# Substitutions in a nanobody against mouse tyrosine–tRNA ligase

The starting design was a 118-residue nanobody (VHH) with no reliably predicted position on its target, the tRNA-binding domain of mouse cytoplasmic tyrosine–tRNA ligase. All structures and binding effects described here were computed, not measured.

Target sequence: IPSRLDIRVGKILSVEKHPDADSLYVEKIDVGEAEPRTVVSGLVQFVPKEELQDRLVVVLCNLKPQKMRGVDSQGMLLCASVEGVSRQVEPLDPPAGSAPGERVF

Starting design: QVQLVESGGGMVQPGGSLRLSCAASGFSISSYIMSWVRRAPGKGPEWVSTISSDGDDKNYADSVKGRFTISRDNAKNTLYLQMNSLKPEDTALYYCAAYEYYDGFGHWGQGTQVTVSS

A model of the two together, with the target as the first chain:
């Protein structure tokens, strides 16, 4: 089956709060392309930006870009809830030893 | 109000099969990308599989490829995971998730336990 879902390992190169939305970060994420992607994520209330900086994450890369409060988002961070702690959202970890741009099978 | 409820977990022997369901209420899954995620004891959350909103694109973690099949029935507002050839390493709490771009994350269920034990 040809995969039209392009799920890759990404490395978060920078994280800033969205200028027009209090709950959103704007990340620049290296997914193995010539330029990093801009990705917008709703993690402000859940993850300090210091914990995202330089983190390896799982990114869905082949969605149509979506404008989120004036910023085009070129992907989606995949996240999970952590059981046993109320309302925590955490980016998924890629397999150990992964490098940016690798397909997460 | 808004809910995802997983079911179908249980105890099975290695090599067995289970079918997980995730029923959504309070919203329609038809415009959402849906995933299965699992958390094994002592490990962080691991992505298992993702399916596009129309069901045409499916992806799997390498550890489950060929054994698990994700599917959805948008008319019934339900996501499925067929799990075959189960291994002890598949033991985990399995969650479904719905993702939407506008908030950068979506809705989560409470999980259904799968235990594979000889």
């Amino acid at each position: 089956i040809p995969s039209r879902l392009d799920i890759r390992v990404g490395k978060i190169l920078s994280v800033e709060k969205h200028p027009d939305a209090d709950s959103l970060y704007v990340e620049k994420i290296d997914v193995g392309e010539a330029e990093p992607r801009t990705v917008v994520s709703g993690l402000v209330q859940f993850v300090p930006k210091e914990e995202l900086q330089d983190r390896l994450v799982v990114v869905l890369c082949n969605l149509k870009p979506q404008k989120m409060r004036g910023v085009d988002s070129q992907g989606m961070l995949l996240c999970a809830s952590v059981e046993g702690v109320s309302r925590q959202v955490e980016p998924l970890d890629p397999p150990a030893g992964s490098a940016p741009g690798e397909r997460v099978f | 109000q808004v809910q995802l409820v997983e079911s179908g977990g249980g105890m099975v022997q290695p090599g067995g099969s289970l079918r997980l369901s995730c029923a959504a209420s309070g919203f329609s899954i038809s415009s959402y990308i849906m995933s299965w995620v699992r958390r094994a004891p002592g490990k962080g959350p691991e992505w298992v599989s993702t399916i596009s909103s129309d069901g045409d694109d499916k992806n799997y973690a390498d550890s489950v490829k060929g054994r698990f099949t994700i599917s959805r029935d948008n008319a019934k507002n339900t996501l499925y995971l067929q799990m075959n050839s189960l291994k002890p390493e598949d033991t985990a709490l399995y969650y479904c998730a719905a993702y939407e771009y506008y908030d950068g994350f979506g809705h989560w269920g409470q999980g259904t336990q799968v235990t594979v034990s000889s």

Residues were numbered sequentially along each chain, not by an antibody scheme. Each mutant was built on, and compared with, the best design so far, called the incumbent.

## Y99V

Replacing Tyr99 with valine in the binder's third complementarity-determining loop (CDR3) left predicted binding unchanged. Neither the aromatic ring nor the small branched side chain gave a dependable complex, so contacts could not be compared. The starting design remained the incumbent.

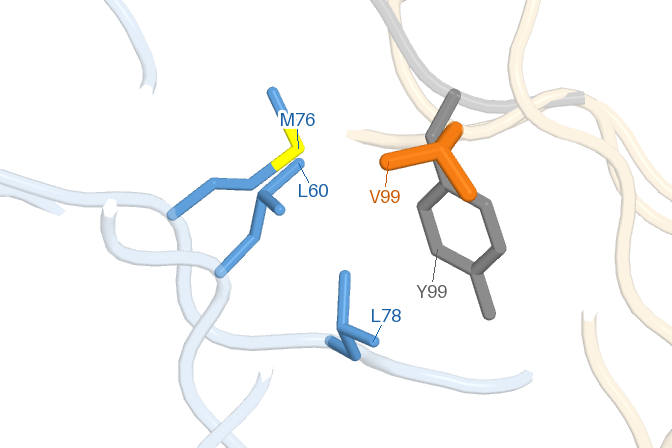
Y99V near target Leu60, Met76 and Leu78, with the old binder laid onto the new pose, the old side chain gray, the new one orange and target residues blue. Only one of the repeated predictions is pictured each time, with dashes for its possible hydrogen bonds; the discussion ignores those that don't recur across predictions.

## D57Y/Y101V

The mutant with tyrosine for Asp57 in CDR2 and valine for Tyr101 in CDR3 was predicted to bind as poorly as the start. One loop traded a charge for a ring and the other lost a ring, but the binder's placement stayed uncertain. Neither substitution was kept.

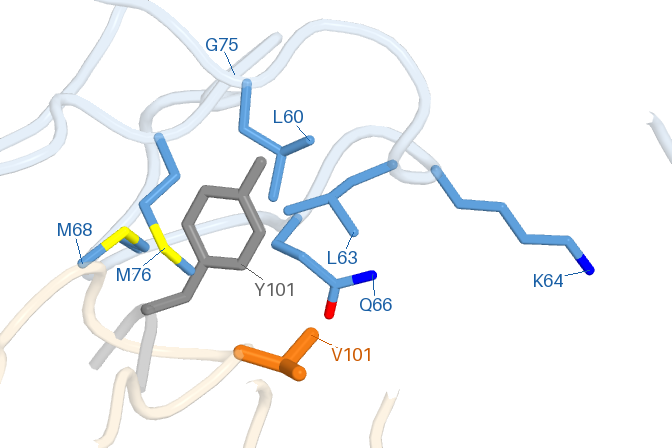
Y101V with target residues including Leu60, Leu63, Gln66 and Met76.

## N59Y

Tyrosine in place of Asn59 in CDR2 made the modelled interaction no stronger. The larger side chain offered more surface for burial, yet no trustworthy interface emerged, and asparagine stayed.

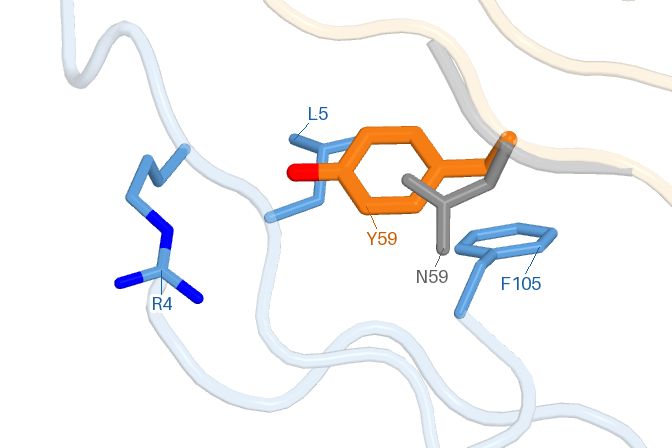
N59Y near target Arg4, Leu5 and Phe105, with the old binder laid onto the new pose.

## Y101H

Predicted binding was unchanged when the binder's Tyr101 became histidine. A smaller, more polar ring left the complex as ill-defined as before, and the substitution was dropped.

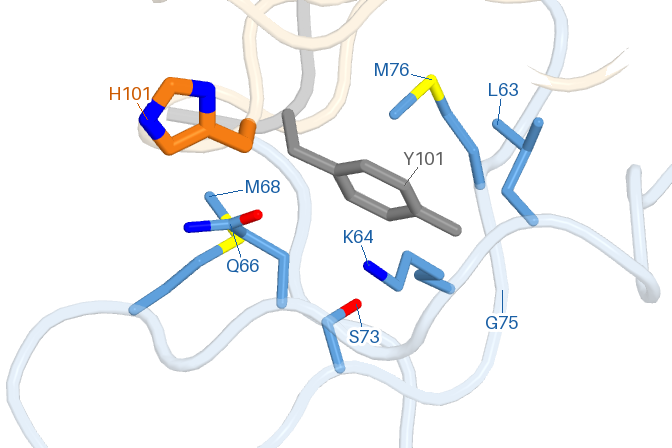
Y101H with target residues including Leu63, Lys64, Gln66 and Met76.

## G104P

Exchanging Gly104 in CDR3 for proline was predicted to be neither helpful nor harmful. Proline restricts a backbone that glycine leaves flexible, but neither version settled convincingly on the target. The starting design was retained.

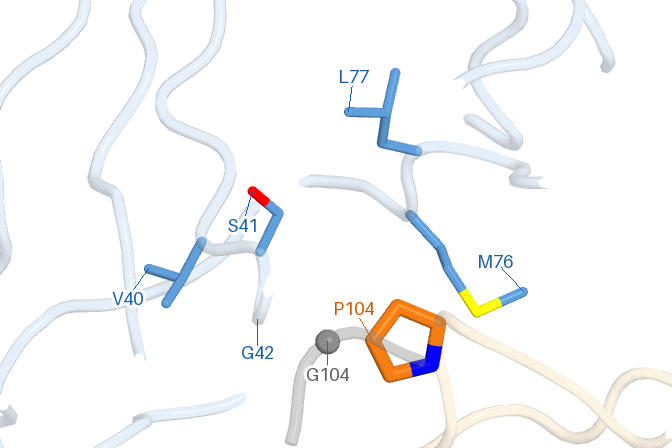
G104P with target Val40, Ser41, Gly42, Met76 and Leu77.

## D57S

With serine replacing the binder's Asp57, predicted binding remained equally poor. Removing this negative charge from CDR2 did not produce a reliable binding mode, and the mutant was set aside.

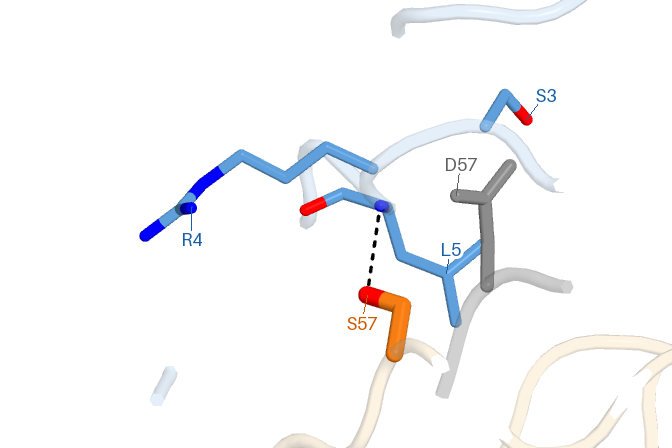
D57S with target Ser3, Arg4 and Leu5.

## I51F

Phenylalanine at Ile51, near the beginning of CDR2, left the modelled interaction unchanged. This position usually points into a nanobody's own core, though no credible complex was available to show its role here. Isoleucine was kept.

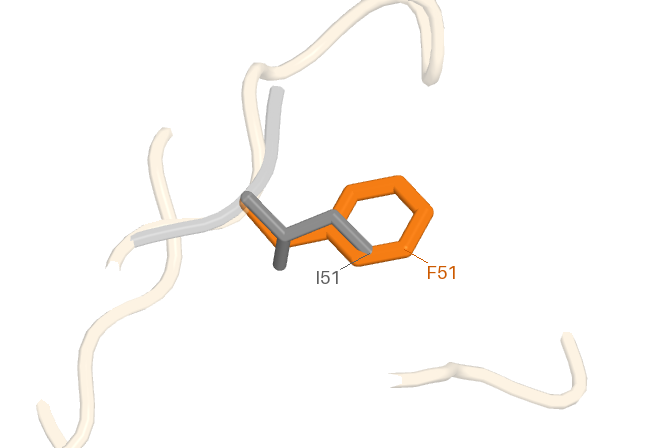
I51F with the old binder laid onto the new pose and no target residue close enough to be drawn.

## Y101Q

Changing the binder's Tyr101 to glutamine did not improve predicted binding. The orientation on the target was as doubtful with a flexible amide as with the ring, so the starting design was still the incumbent.

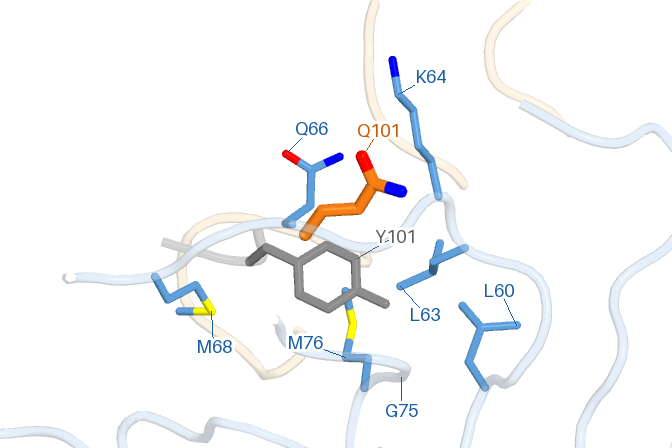
Y101Q with target residues including Leu60, Leu63, Gln66 and Met68.

## G104E

Glutamate in place of Gly104 in CDR3 made the modelled interaction far stronger, and this mutant became the incumbent. The previously unplaced binder now took up a defined position. Its Glu104 lay against target Ser41 and Met76, hydrogen-bonded through its side chain to the backbone of target Gly42, and formed a main-chain hydrogen bond with target Cys79.

A carboxylate is a good acceptor for an exposed backbone NH, and the methylene groups behind it can rest against nonpolar neighbours. That combination plausibly anchored CDR3 in a way that glycine and proline could not.

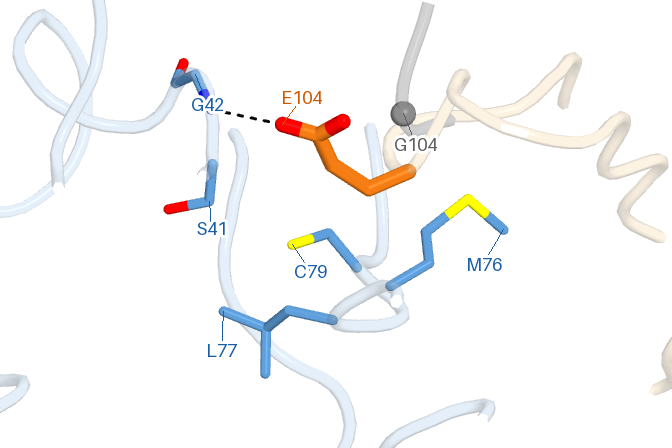
G104E near target Ser41, Gly42, Met76 and Cys79, with the old binder laid onto the new pose.

## F105G

Predicted binding was greatly reduced when the binder's Phe105, in CDR3, became glycine. The ring had nestled among target Gly42, Leu43, Phe46 and Val89, and without it the binder could no longer be placed reliably. Covering this hydrophobic patch appeared essential, although added loop flexibility may also have contributed to the loss. Phenylalanine stayed.

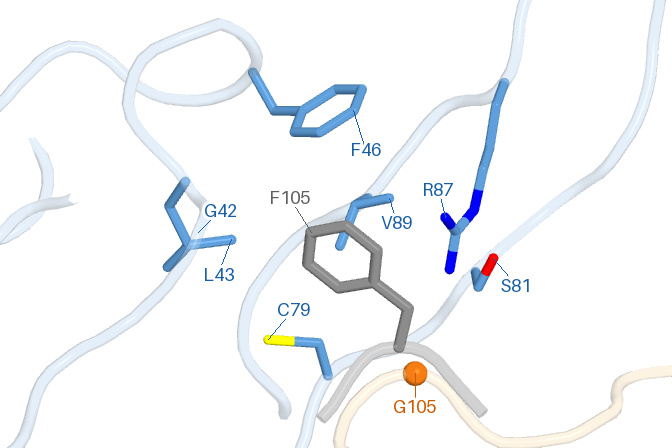
F105G with target residues including Gly42, Leu43, Phe46 and Val89.

## N59F/Y101L

Phenylalanine for Asn59 in CDR2, combined with leucine for Tyr101 in CDR3, left predicted binding about the same. Asn59 had touched target Phe105, whereas Phe59 also reached target Leu5, Ile7 and Val104. Leu101 kept the tyrosine's contact with target Leu63 but not with Leu60.

Elsewhere, binder Asp57 gained a hydrogen bond to the backbone of target Arg4, binder Lys65 engaged target Phe105, and binder Glu104 lost contact with target Met76. Gains and losses may have cancelled, but the two substitutions could not be judged separately. Neither was carried forward.

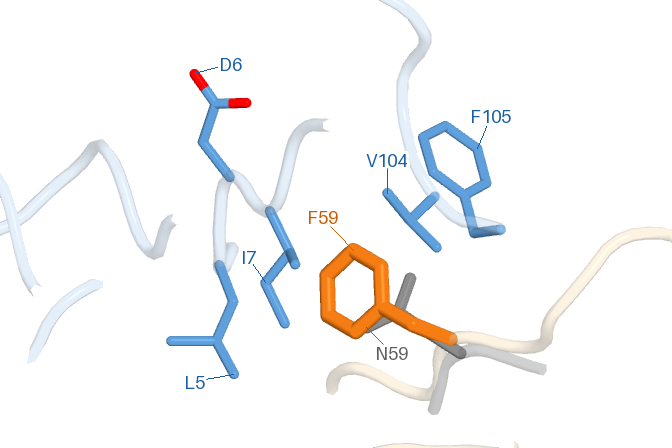
N59F with target Leu5, Asp6, Ile7, Val104 and Phe105.

## D103F

Substituting phenylalanine for Asp103 in CDR3 was predicted to be very harmful. The aspartate had only grazed target Met76, yet the mutant lost its defined position altogether. So slight a contact did not explain the result; the aspartate may have supported the loop's shape, or the ring may not have fitted. The incumbent stood.

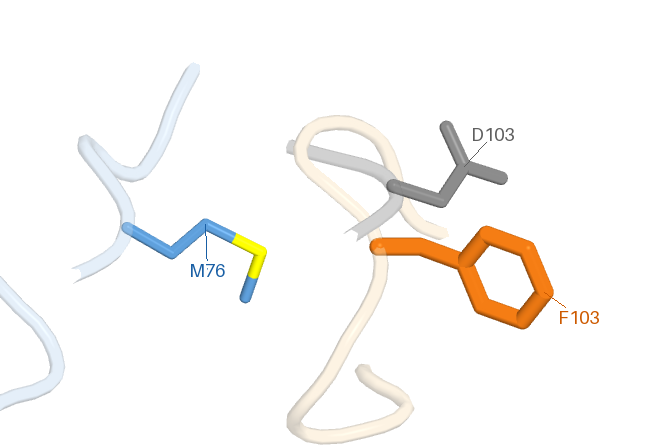
D103F with target Met76.

## Y102H

Histidine at the binder's Tyr102 was predicted to be harmless, but offered no gain and was not kept. Both rings rested against target Gln66. The tyrosine's hydrogen bond to the backbone of target Lys64 gave way to one between histidine and Gln66, perhaps an even trade. New contacts from binder Asp54 to target Pro2, and from binder Lys65 to target Phe105, brought no net benefit.

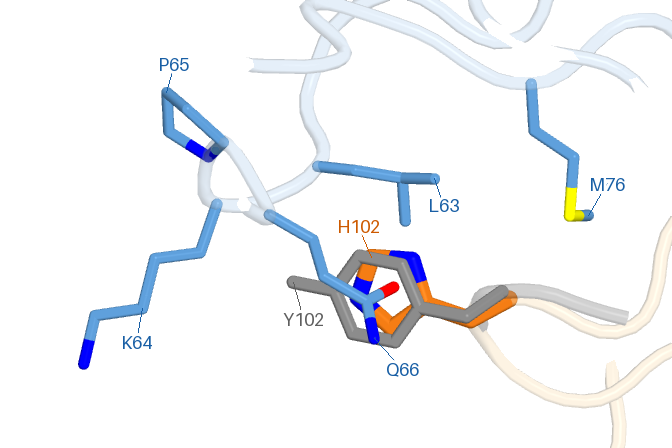
Y102H with target Leu63, Lys64, Pro65, Gln66 and Met76.

## D56L

The modelled interaction was about as strong with leucine as with Asp56 in CDR2. Neither side chain made lasting contact with the target, which probably explained the tolerance. Binder Lys65 gained a hydrogen bond to the backbone of target Phe105, and the binder's own Phe105 reached target Arg87, but the incumbent was not displaced.

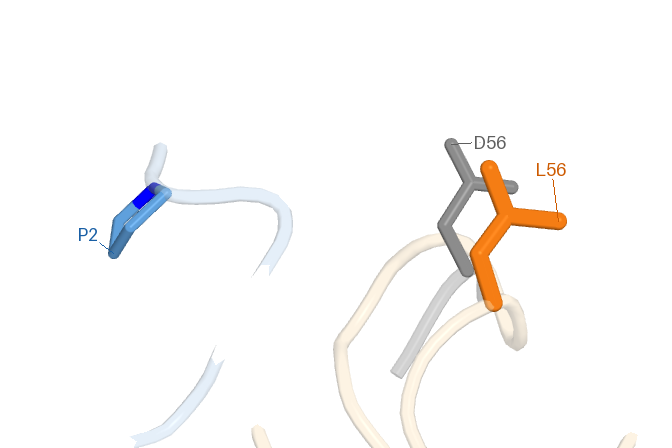
D56L with target Pro2.

## D57S/Y101D

Serine for Asp57 in CDR2 together with aspartate for Tyr101 in CDR3 greatly improved predicted binding, and both joined G104E in the incumbent. Ser57 preserved the old contacts with target Arg4 and Leu5, including a hydrogen bond to the Leu5 backbone. Asp101 still touched target Leu63 but no longer Leu60. Nearby, binder Thr50 gained contact with target Leu5, and binder Tyr102 gained a hydrogen bond to the backbone of target Ser73.

The substituted residues' own contacts did not account for so large a gain. Smaller side chains may have let their neighbours settle more closely. Neither substitution could take sole credit, since D57S had been tried alone only in the poorly placed starting design.

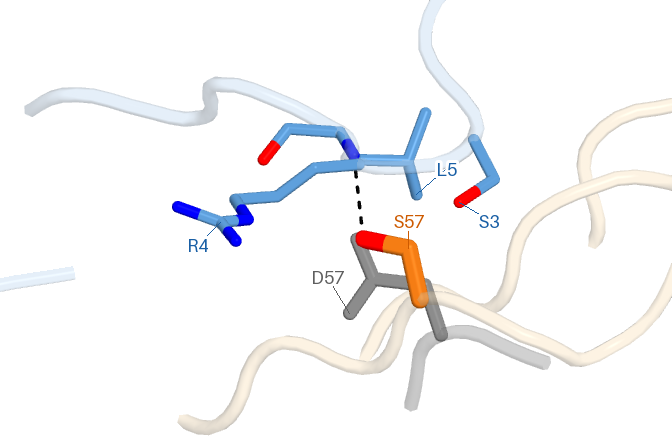
D57S with target Ser3, Arg4 and Leu5.

## N59V

Valine in place of the binder's Asn59 made the modelled interaction slightly stronger and was carried forward. In this background the asparagine had touched target Ile7, whereas valine met target Leu5, Val104 and Phe105. A compact nonpolar side chain plausibly suited this hydrophobic surface better than an amide. Hydrophobicity alone was no guarantee, as phenylalanine here had brought no net gain alongside Y101L.

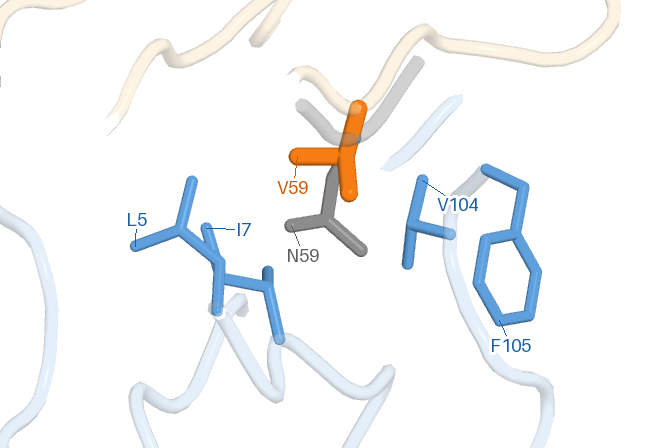
N59V with target Leu5, Ile7, Val104 and Phe105.

## E104V

The modelled interaction became far weaker when the binder's Glu104 was changed to valine. Valine still touched target Met76, but lost the contacts with Ser41 and Cys79 and the hydrogen bonds to Gly42 and Cys79. Binder Tyr99 also parted from target Met76 and Leu78, and binder Ser57 lost its hydrogen bond to target Leu5.

New contacts from binder Ile33 and Ser52 to target Ile1 and Ser3, respectively, did not compensate. Changes this widespread suggested that the glutamate helped to position the whole binder, and it was retained.

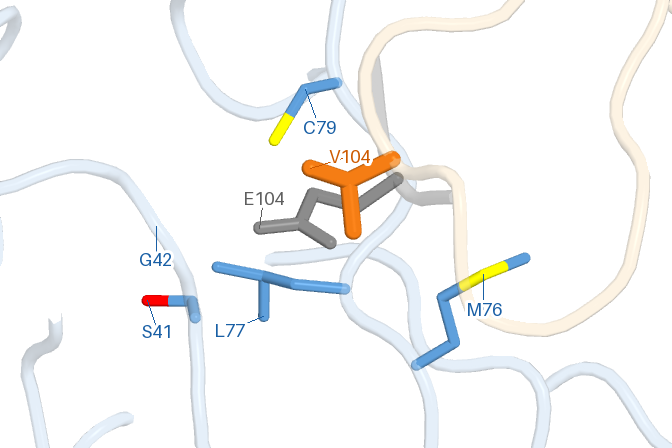
E104V with target Ser41, Gly42, Met76, Leu77 and Cys79.

## D101P/E104S

Placing proline at Asp101 and serine at Glu104, both in CDR3, reduced predicted binding. Where Asp101 had rested against target Leu63, proline only brushed Leu63 and Met76. Ser104 kept the main-chain bond with target Cys79 and hydrogen-bonded to the backbone of Leu77 instead of Gly42, but lacked the glutamate's packing.

Binder Val59, Tyr99 and Tyr102 lost contact with target Phe105, Met76 and Met68, respectively, while binder Ile33 reached target Leu5 and binder Phe105 reached target Cys79. Serine may have been too short to replace glutamate fully, though proline could have shared the blame. Neither was kept.

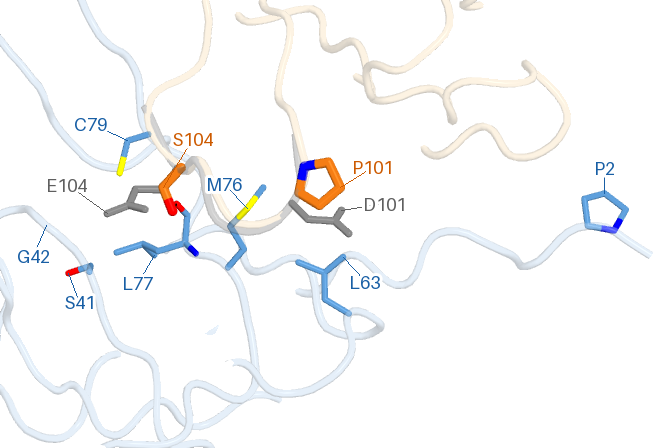
D101P/E104S with target residues including Gly42, Leu63, Met76, Leu77 and Cys79.

## I51M

Methionine at the binder's Ile51 left predicted binding essentially unchanged. Both side chains made only glancing contact with target Leu5, consistent with a minor interface role. Binder Asp54 gained a hydrogen bond to target Ser3, while binder Phe105 lost contact with target Arg87. The incumbent was retained.

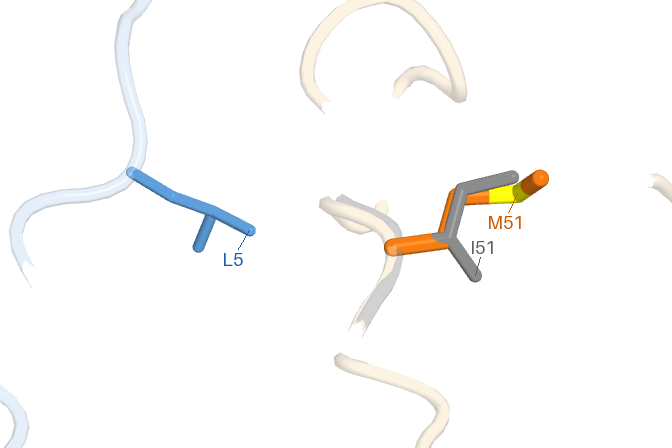
I51M with target Leu5.

## D57S/N59V/Y101D/G104E

The best design overall carried D57S/N59V/Y101D/G104E. Its predicted binding was far better than that of the start, and its interface was modelled with moderate confidence.

Final design: QVQLVESGGGMVQPGGSLRLSCAASGFSISSYIMSWVRRAPGKGPEWVSTISSDGDSKVYADSVKGRFTISRDNAKNTLYLQMNSLKPEDTALYYCAAYEDYDEFGHWGQGTQVTVSS

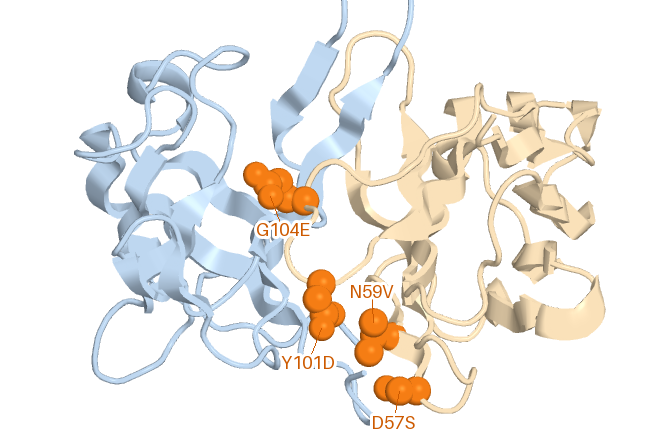
The final complex, with the target pale blue, the binder pale orange and the side chains that differ from the start as orange spheres.

## What the predictions favored

The predictions favored a CDR3 anchored by binder Glu104 and Phe105. Position 104 did best with glutamate, which reached the backbone of target Gly42 while its main chain paired with target Cys79. Position 105 called for a large hydrophobic side chain against target Phe46 and Val89. Around them, binder Tyr99 covered target Met76 and Leu78, and a hydrogen-bonding ring at binder position 102, tyrosine or histidine, lay along target Gln66.

The smaller polar residues Ser57 and Asp101 were favored as a pair in the binder. Valine at position 59 added a slight advantage against target Leu5, Val104 and Phe105.

The framework also took part, although no substitution tested it. Binder Val37, Pro45, Trp47 and Trp108 gathered around target Leu92, and binder Arg39 formed a salt bridge with target Glu90. Binder Asp62 sat near the like-charged target Glu102, a possible liability.

In the binder, the predictions argued against glycine, proline or valine at 104, glycine at 105, phenylalanine at 103, and the D101P/E104S pair. The substitutions tried at positions 51 and 56, which had little or no contact with the target, offered no predicted benefit.